Engineer: The target is a cupin type-2 domain-containing protein from Dikarya.

Target sequence: MANFPTPSSEPPKHEMQHFPDMTTALPSESGEFRRVLWTGLYSQVVLMTIPVDGDIGEEVHTVDQILTFTSGKGLAQVGGEEQEVKAGDMVIVPAGTKHQFLNKGPTPLILYTVYSPAEHKPTTVHRTKEEGDREEEEGIDEAPAWSRRSKEQNEKEGWVKGE

Starting minibinder sequence: SAEEARRIAMKLIQKSQLHMIRFVQEFGLEDELMDIVEQIGYAKLAGDMDRVIELIKEFIEEAKRLAPEATEYIRIFEKYLGLIEEQVERMR

In silico complex, binder last:
């Protein structure tokens, strides 16, 4: 992660964000359960590591979530269906769908996920699942207001200009 | 205590696996080495710490053969091996 851009709590500037070697983007010193990498007006990129015998926990999000697995073996439970997942697989969880992900292998299950729109604070790092669960219950891991506006509102307020 | 040493060893083994996975992916050695990383995990889950140590040593030997230029990764693997060996000895 030494070459990744530093996350910002401000709306993104109109500048490239380059994440070299995303399929190997492990936090080499920690293996955090969740680390937000980037937050935009309409999406958010998050790196996750689920420890052996661990899980993300059963949830329903009001946002879309696209999970891309880069290492390990697991079980996806989405909308009452189950699917074994492995490195190279992608799973899409549409907004409003009950889901859970379990590590079923002997190594950490590693993935990056895209939320659309953002689900977490732009600078969030949760070293463990328990830390993340606590912050959610306390309401202190909230996406910024600027990541919740419509395309129309962002254009009207001058944050973006289409051609 | 032996229970504390075991808990610390389990965390060290997982951290070692994270470094191994990053190395394997960066060098494109999944076909050659990922099975050993998985066997380390199965041995850990079985509580067979002597087997864990044996497999880490095998991994390091193969990493040196396949990617001798990865000197920083090899130092990391050897560092974690030593830390794990220390905790396993304290479990006795």
């Amino acid at each position: 992660m030494a070459n990744f851009p530093t996350p910002s709590s401000e709306p993104p500037k109109h500048e490239m964000q380059h994440f070299p070697d995303m399929t190997t983007a492990l936090p080499s010193e920690s293996g955090e359960f969740r680390r937000v990498l980037w937050t935009g007006l309409y999406s958010q990129v998050v790196l996750m590591t689920i420890p052996v015998d661990g899980d993300i926990g059963e949830e329903v999000h009001t946002v879309d979530q696209i999970l891309t697995f880069t290492s390990g073996k697991g079980l996806a439970q989405v909308g009452g269906e189950e699917q074994e997942v492995k490195a190279g697989d992608m799973v899409i969880v549409p907004a409003g769908t009950k889901h859970q992900f379990l590590n079923k292998g002997p190594t950490p299950l590693i993935l990056y996920t895209v939320y659309s729109p953002a689900e977490h604070k732009p600078t969030t790092v949760h070293r463990t699942k328990e830390e993340g669960d606590r912050e959610e219950e306390e309401g202190i891991d909230e996406a910024p207001a600027w990541s919740r506006r419509s395309k129309e509102q962002n254009e009207k307020e001058g944050w973006v200009k289409g051609e | 205590s032996a229970e504390e040493a075991r808990r610390i060893a389990m965390k060290l083994i997982q951290k070692s696996q994270l470094h191994m996975i990053r190395f394997v992916q960066e060098f494109g050695l999944e076909d050659e080495l990922m099975d050993i990383v998985e066997q380390i995990g199965y041995a850990k889950l079985a509580g067979d710490m002597d087997r864990v140590i044996e497999l880490i040593k095998e991994f390091i030997e193969e990493a040196k053969r396949l990617a001798p230029e990865a000197t920083e990764y090899i130092r990391i693997f050897e560092k974690y091996l030593g830390l794990i060996e220390e905790q396993v000895e304290r479990m006795r």

Analyst: Every structure and effect here comes from a computational prediction, and none is measured.

Engineer: The first mutant changes Q to N at position 14 and R to Q at position 22 of the binder. Does that improve complementarity with the target?

Analyst: No, predicted binding worsens. Both sit in the binder's first helix. Q14 rests against the target's P51 and P108, while the shorter N14 finds no lasting partner. Position 22 goes from grazing the target's M1, A25, L26 and S28 to leaning on L26. Either mutation could be responsible, and the starting design remains the baseline.

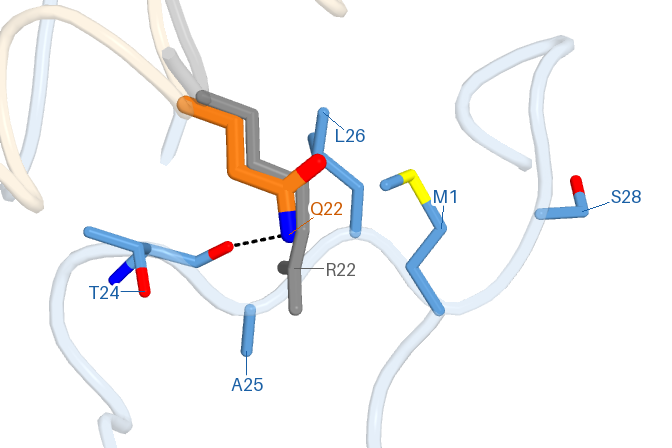
R to Q at position 22 near target M1, T24, A25, L26 and S28, with the old side chain gray, the new one orange and target residues blue. These views use one predicted model apiece and draw its polar contacts as dashes; the description keeps to bonds found in a majority of the models.

Engineer: How do Q to L at position 17 and L to E at position 45 affect the thermodynamic favourability of binding?

Analyst: It drops sharply in the prediction, which no longer places the binder reliably. In the baseline, Q17 hydrogen-bonds to the backbone of target P106, and L45, in the second helix, lies against target V52 and P106. Leucine cannot make that bond, and glutamate brings charge to a nonpolar patch, but their effects cannot be separated.

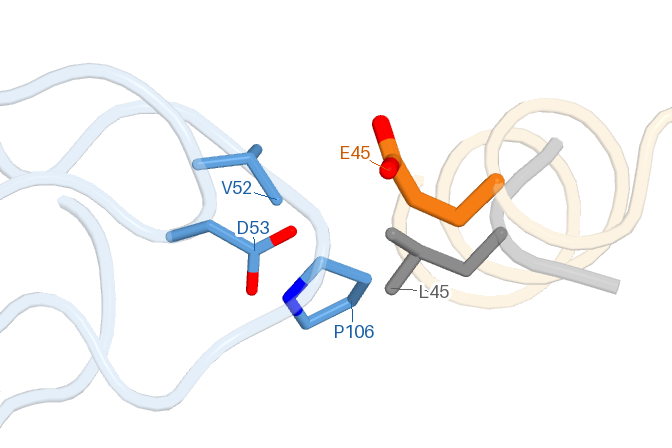
L to E at position 45, with target V52, D53 and P106.

Engineer: Would K to L at position 44 and L to V at position 55 make the binder better?

Analyst: Probably, yes, and this mutant becomes the baseline. Position 44 only brushes target V52 with either side chain, and position 55, in the third helix, has no persistent target contact. Elsewhere, binder Q17, L18 and L45 gain contacts with target P108, P27 and D53 respectively, while binder Q25 loses a hydrogen bond to the backbone of target T70. The benefit may be indirect, through how the helices settle, and neither mutation can be credited alone.

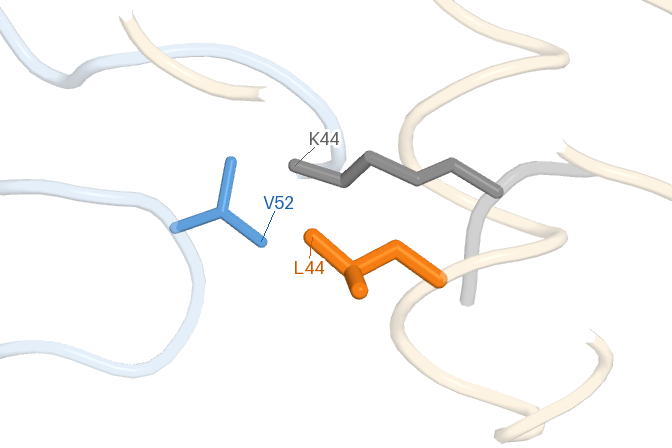
K to L at position 44, beside target V52.

Engineer: Is the fit improved by L to P at position 18 and L to I at position 44?

Analyst: No, binding is predicted to weaken. Binder L18 touches target P27 and P108, whereas proline keeps P108 and trades P27 for S30 and G31. I44 sits more firmly against target V52, and new contacts include a salt bridge from binder K11 to target E130, but binder Q25 leaves target T24. Proline may distort the first helix, though this pair does not isolate that effect.

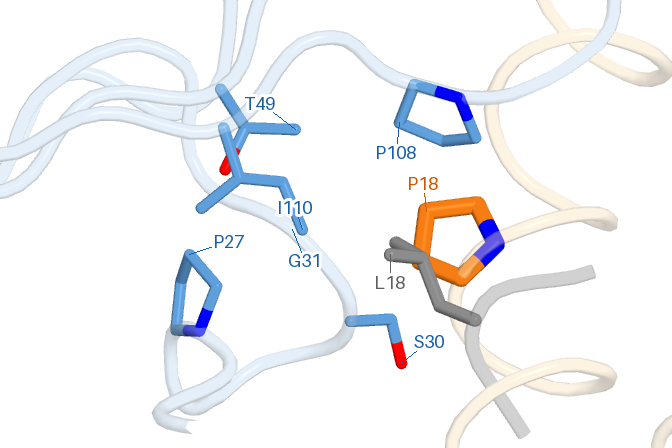
L to P at position 18, with target P27, S30, G31, T49, P108 and I110.

Engineer: What does R to Q at position 22 do to the favourability of binding on its own?

Analyst: It goes down in the prediction. The baseline's R22 lies against target L26, while glutamine only skims L26 and M1. Arginine's longer chain probably covers that leucine better, so R22 stays.

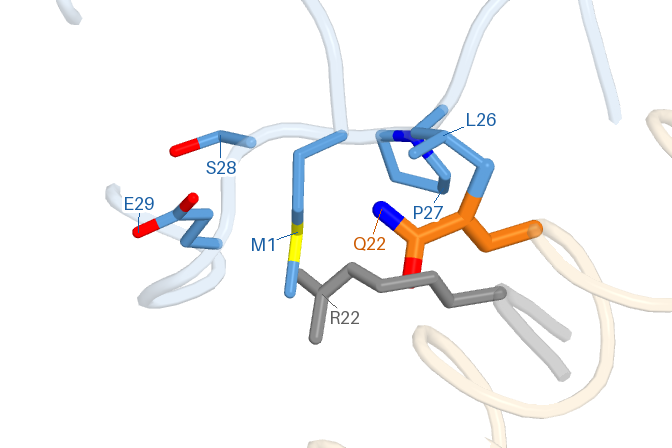
R to Q at position 22, with target M1, L26, P27, S28 and E29.

Engineer: Would Q to E at position 14 with R to F at position 22 give a better binder?

Analyst: Probably not; it looks far worse, and the modelled arrangement becomes uncertain. The baseline has Q14 against target P51 and R22 against target L26. The mutations put a negative charge by the first and a rigid ring by the second, but there are no trustworthy new contacts to show which matters.

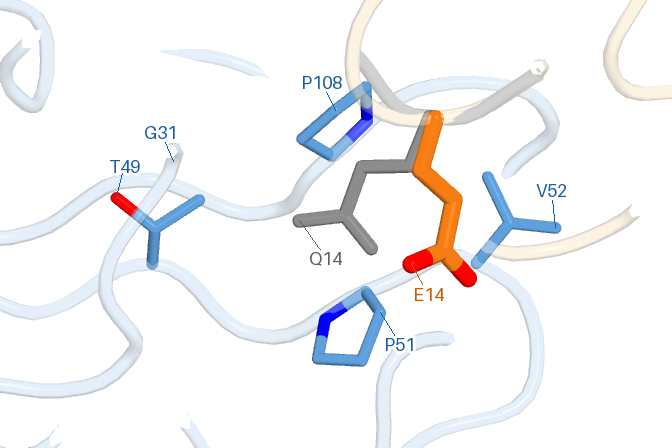
Q to E at position 14, laid onto the baseline's pose, with target G31, T49, P51, V52 and P108.

Engineer: Do M to L at position 34 and G to M at position 41 improve complementarity?

Analyst: No, predicted binding is much worse, with no dependable placement on the target. Both positions are in the second helix, where M34 meets target T107 and G41 just grazes target P106. Glycine may leave room that methionine crowds, although the mutation at 34 could also contribute.

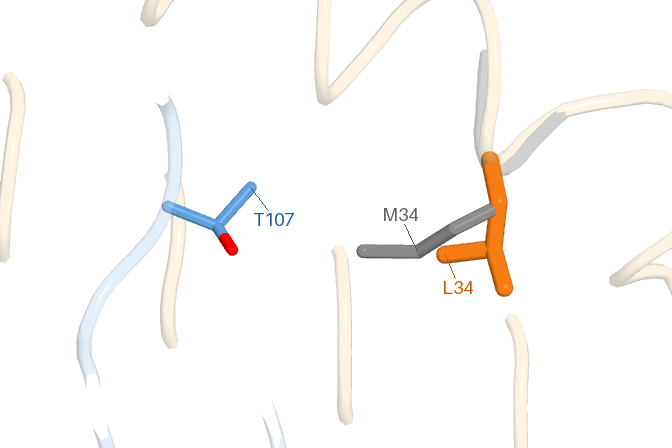
M to L at position 34, laid onto the baseline's pose, beside target T107.

Engineer: How does Q to E at position 25 affect the thermodynamics of binding?

Analyst: Predicted favourability falls. Either side chain touches target T24, and binder Q14 even gains contact with target V52, including a hydrogen bond to its backbone. The contacts do not explain the decline. Glutamate is similar in shape but charged and unable to donate a hydrogen bond, which may suit this spot less well.

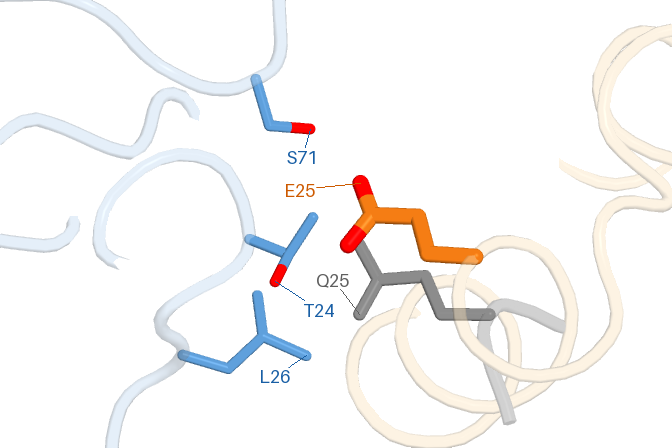
Q to E at position 25, with target T24, L26 and S71.

Engineer: Would L to F at position 44 help the binder?

Analyst: Probably not; it looks about the same. Leucine's light touch on target V52 disappears with phenylalanine, while binder Q17 picks up target T107. Position 44 seems peripheral enough to tolerate a ring without profiting from it. The baseline keeps leucine.

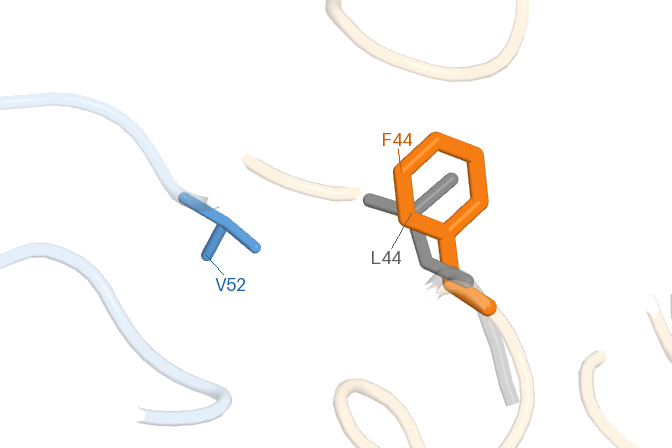
L to F at position 44, beside target V52.

Engineer: Does Q to W at position 17 make the surfaces more complementary?

Analyst: No, computed binding worsens greatly. Tryptophan touches target V52, P106 and P108 but gives up glutamine's hydrogen bond to the P106 backbone. Binder K15 gains target E29, yet binder Q14, L18 and L45 lose target P51, P108 and D53 respectively. That suggests the bulky ring pushes its neighbours out of place.

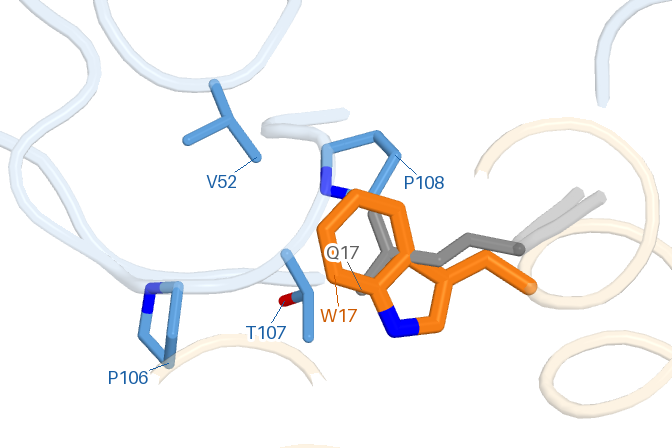
Q to W at position 17, with target V52, P106, T107 and P108.

Engineer: How is the favourability of binding affected by Q to N at position 14 alone?

Analyst: It goes up in the prediction. Asparagine keeps the contact with target P51 and adds a hydrogen bond to the backbone of target V52, while binder H19 gains target E29. The shorter chain apparently positions its amide well for that loop. The first mutant also had N14, but with Q22 and without L44 and V55, so context seems to matter. The baseline now carries N14, L44 and V55.

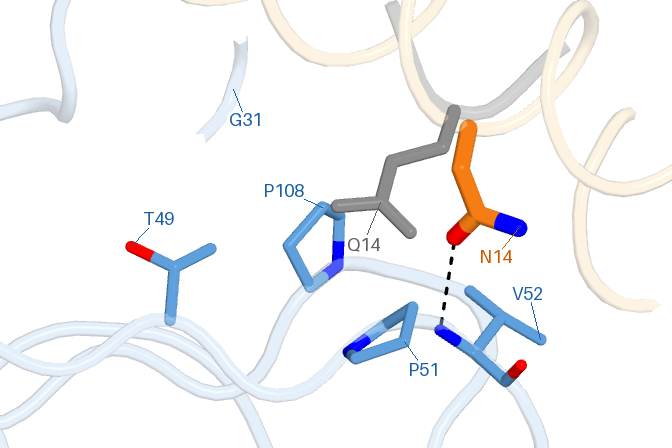
Q to N at position 14, with target G31, T49, P51, V52 and P108.

Engineer: Would N to L at position 14 and Y to N at position 42 make the binder better?

Analyst: Probably not; it looks much worse. L14 touches target P51 and P108, but its side chain cannot hydrogen-bond to the V52 backbone. In the second helix, Y42 rests on target P106, which the smaller asparagine hardly reaches. Either loss could account for the drop.

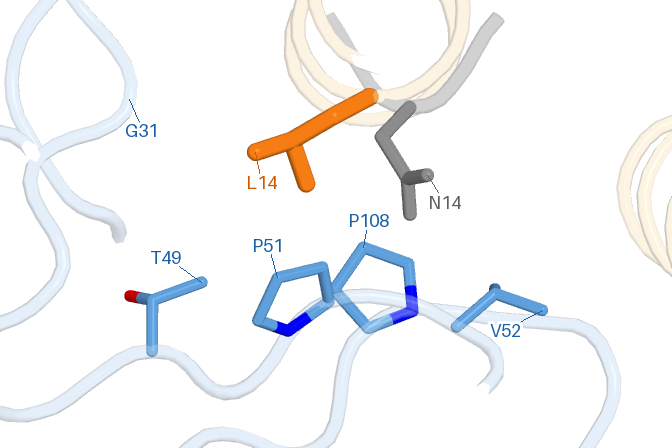
N to L at position 14, with target G31, T49, P51, V52 and P108.

Engineer: Does N to Y at position 14 improve the fit?

Analyst: No, predicted binding falls steeply. Tyrosine spreads over target G31, T49, P51 and P108, and hydrogen-bonds to the backbone of G31 instead of V52. Other gains include a salt bridge from binder E38 to target K73. However, binder L18, H19 and I21 lose target P27, E29 and L26 respectively. The large ring seems to shift the first helix away from that loop.

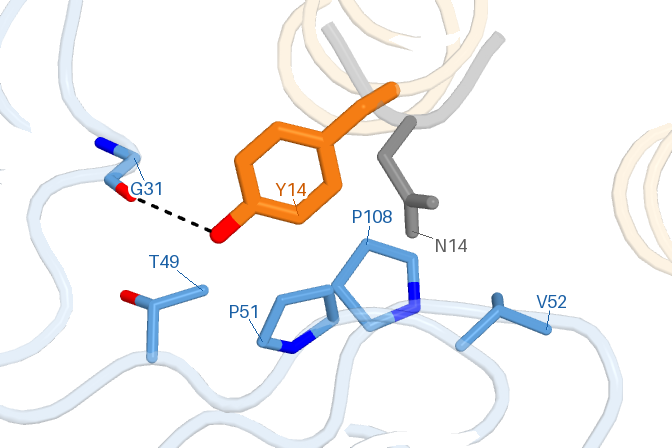
N to Y at position 14, with target G31, T49, P51, V52 and P108.

Engineer: What happens to the favourability of binding with Y to F at position 42?

Analyst: It goes down a long way in the prediction. Both rings lie against target P106, and the only contact lost is between binder L18 and target P27. Removing the hydroxyl evidently matters, but it has no identified partner on the target, so the contacts leave the size of the effect unexplained.

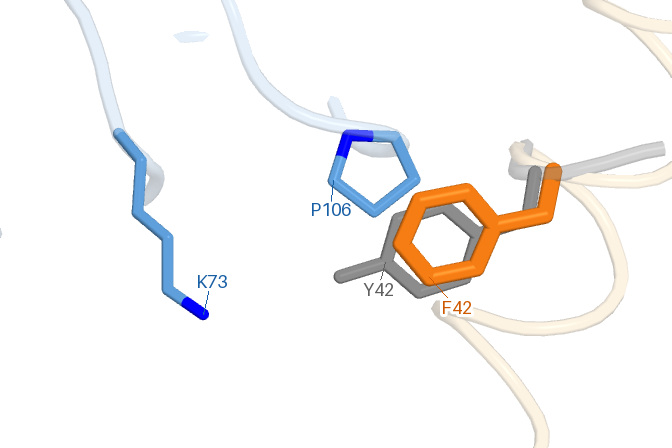
Y to F at position 42, with target K73 and P106.

Engineer: Would Q to M at position 25 be an improvement?

Analyst: Probably not; it looks worse. In this baseline Q25 touches target T24 and L26, and methionine keeps only T24. Since glutamate also does worse here, the site may prefer a side chain that is polar but uncharged.

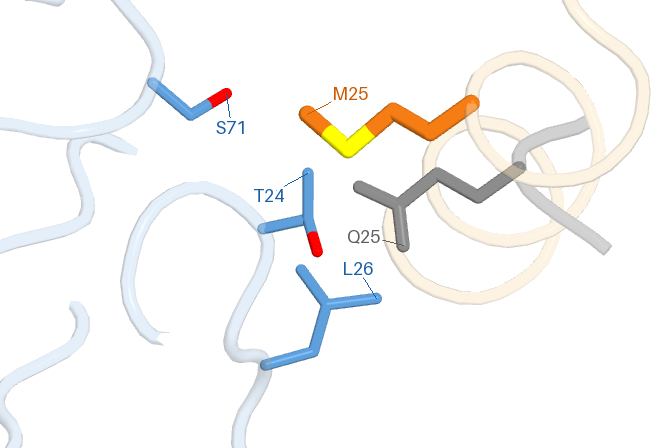
Q to M at position 25, with target T24, L26 and S71.

Engineer: Do K to E at position 15 and L to V at position 18 improve complementarity?

Analyst: No, modelled binding worsens. Binder K15 sits near the likewise positive target R127, and glutamate removes that pairing and touches target S30. Binder H19 and R22 gain hydrogen bonds to the backbone of target E29 and S28. But where L18 spans target P27, T49 and P108, valine reaches only P108. That lost nonpolar coverage may outweigh the gains, though neither mutation is isolated.

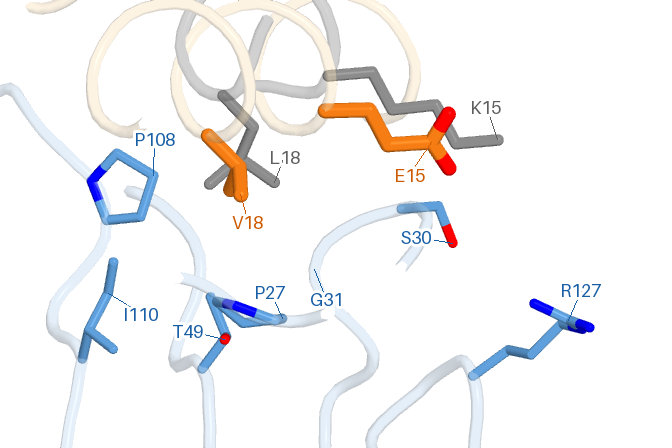
L to V at position 18 and K to E at position 15, with target P27, S30, G31, T49, P108, I110 and R127.

Engineer: How do K to I at position 15 and Q to M at position 17 affect the favourability of binding?

Analyst: It is essentially unaffected in the prediction. I15 removes the positive charge near target R127 and lightly touches target E29 and S30. M17 loses the hydrogen bond to the target's P106 backbone, but keeps P108 and adds V52. The effects may cancel, or both may be small. Either way, that bond seems dispensable in this combination, and the baseline stands.

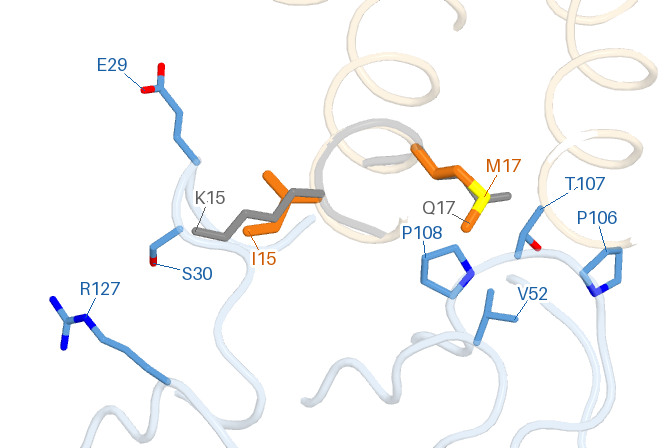
Q to M at position 17 and K to I at position 15, with target E29, S30, V52, P106, T107, P108 and R127.

Engineer: Which design comes out best overall?

Analyst: The one with Q to N at position 14, K to L at position 44 and L to V at position 55. Its predicted binding is far better than the starting design's, and its interface is modelled with confidence.

Final sequence: SAEEARRIAMKLINKSQLHMIRFVQEFGLEDELMDIVEQIGYALLAGDMDRVIEVIKEFIEEAKRLAPEATEYIRIFEKYLGLIEEQVERMR

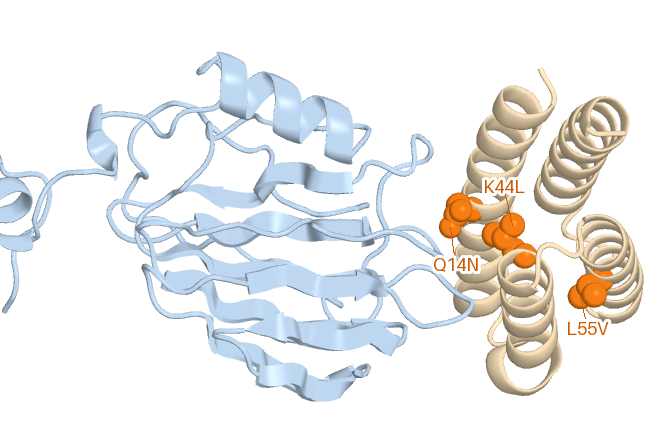
The final complex, with the target pale blue, the binder pale orange and side chains that differ from the start shown as orange spheres.

Engineer: What does this target want from a binder?

Analyst: The predictions favour two helices lying across its proline-rich loops. On the binder's first helix, they favour a small amide at 14, touching target P51 and bonding to the V52 backbone. Position 17 suits a slender side chain by target P108: glutamine, or methionine when paired with I15. Leucine at 18 spans target P27, T49 and P108, arginine at 22 covers L26 and bonds to the P27 backbone, and neutral glutamine at 25 meets T24 and L26. Binder H19 and I21 add contacts with target E29 and L26.

On the second helix, they favour tyrosine at 42, hydroxyl included, joining binder E38 against target P106, and leucine at 45 by target V52 and D53. L44 and V55 are favoured as a pair, though 44 also accepts phenylalanine. The support for keeping L18, M34, G41 and L45 comes only from double mutants.

The predictions argue against large rings at 14 or 17, glutamine at 22, glutamate or methionine at 25, and phenylalanine at 42. Extra contacts from a single side chain do not appear to pay when its neighbours lose theirs.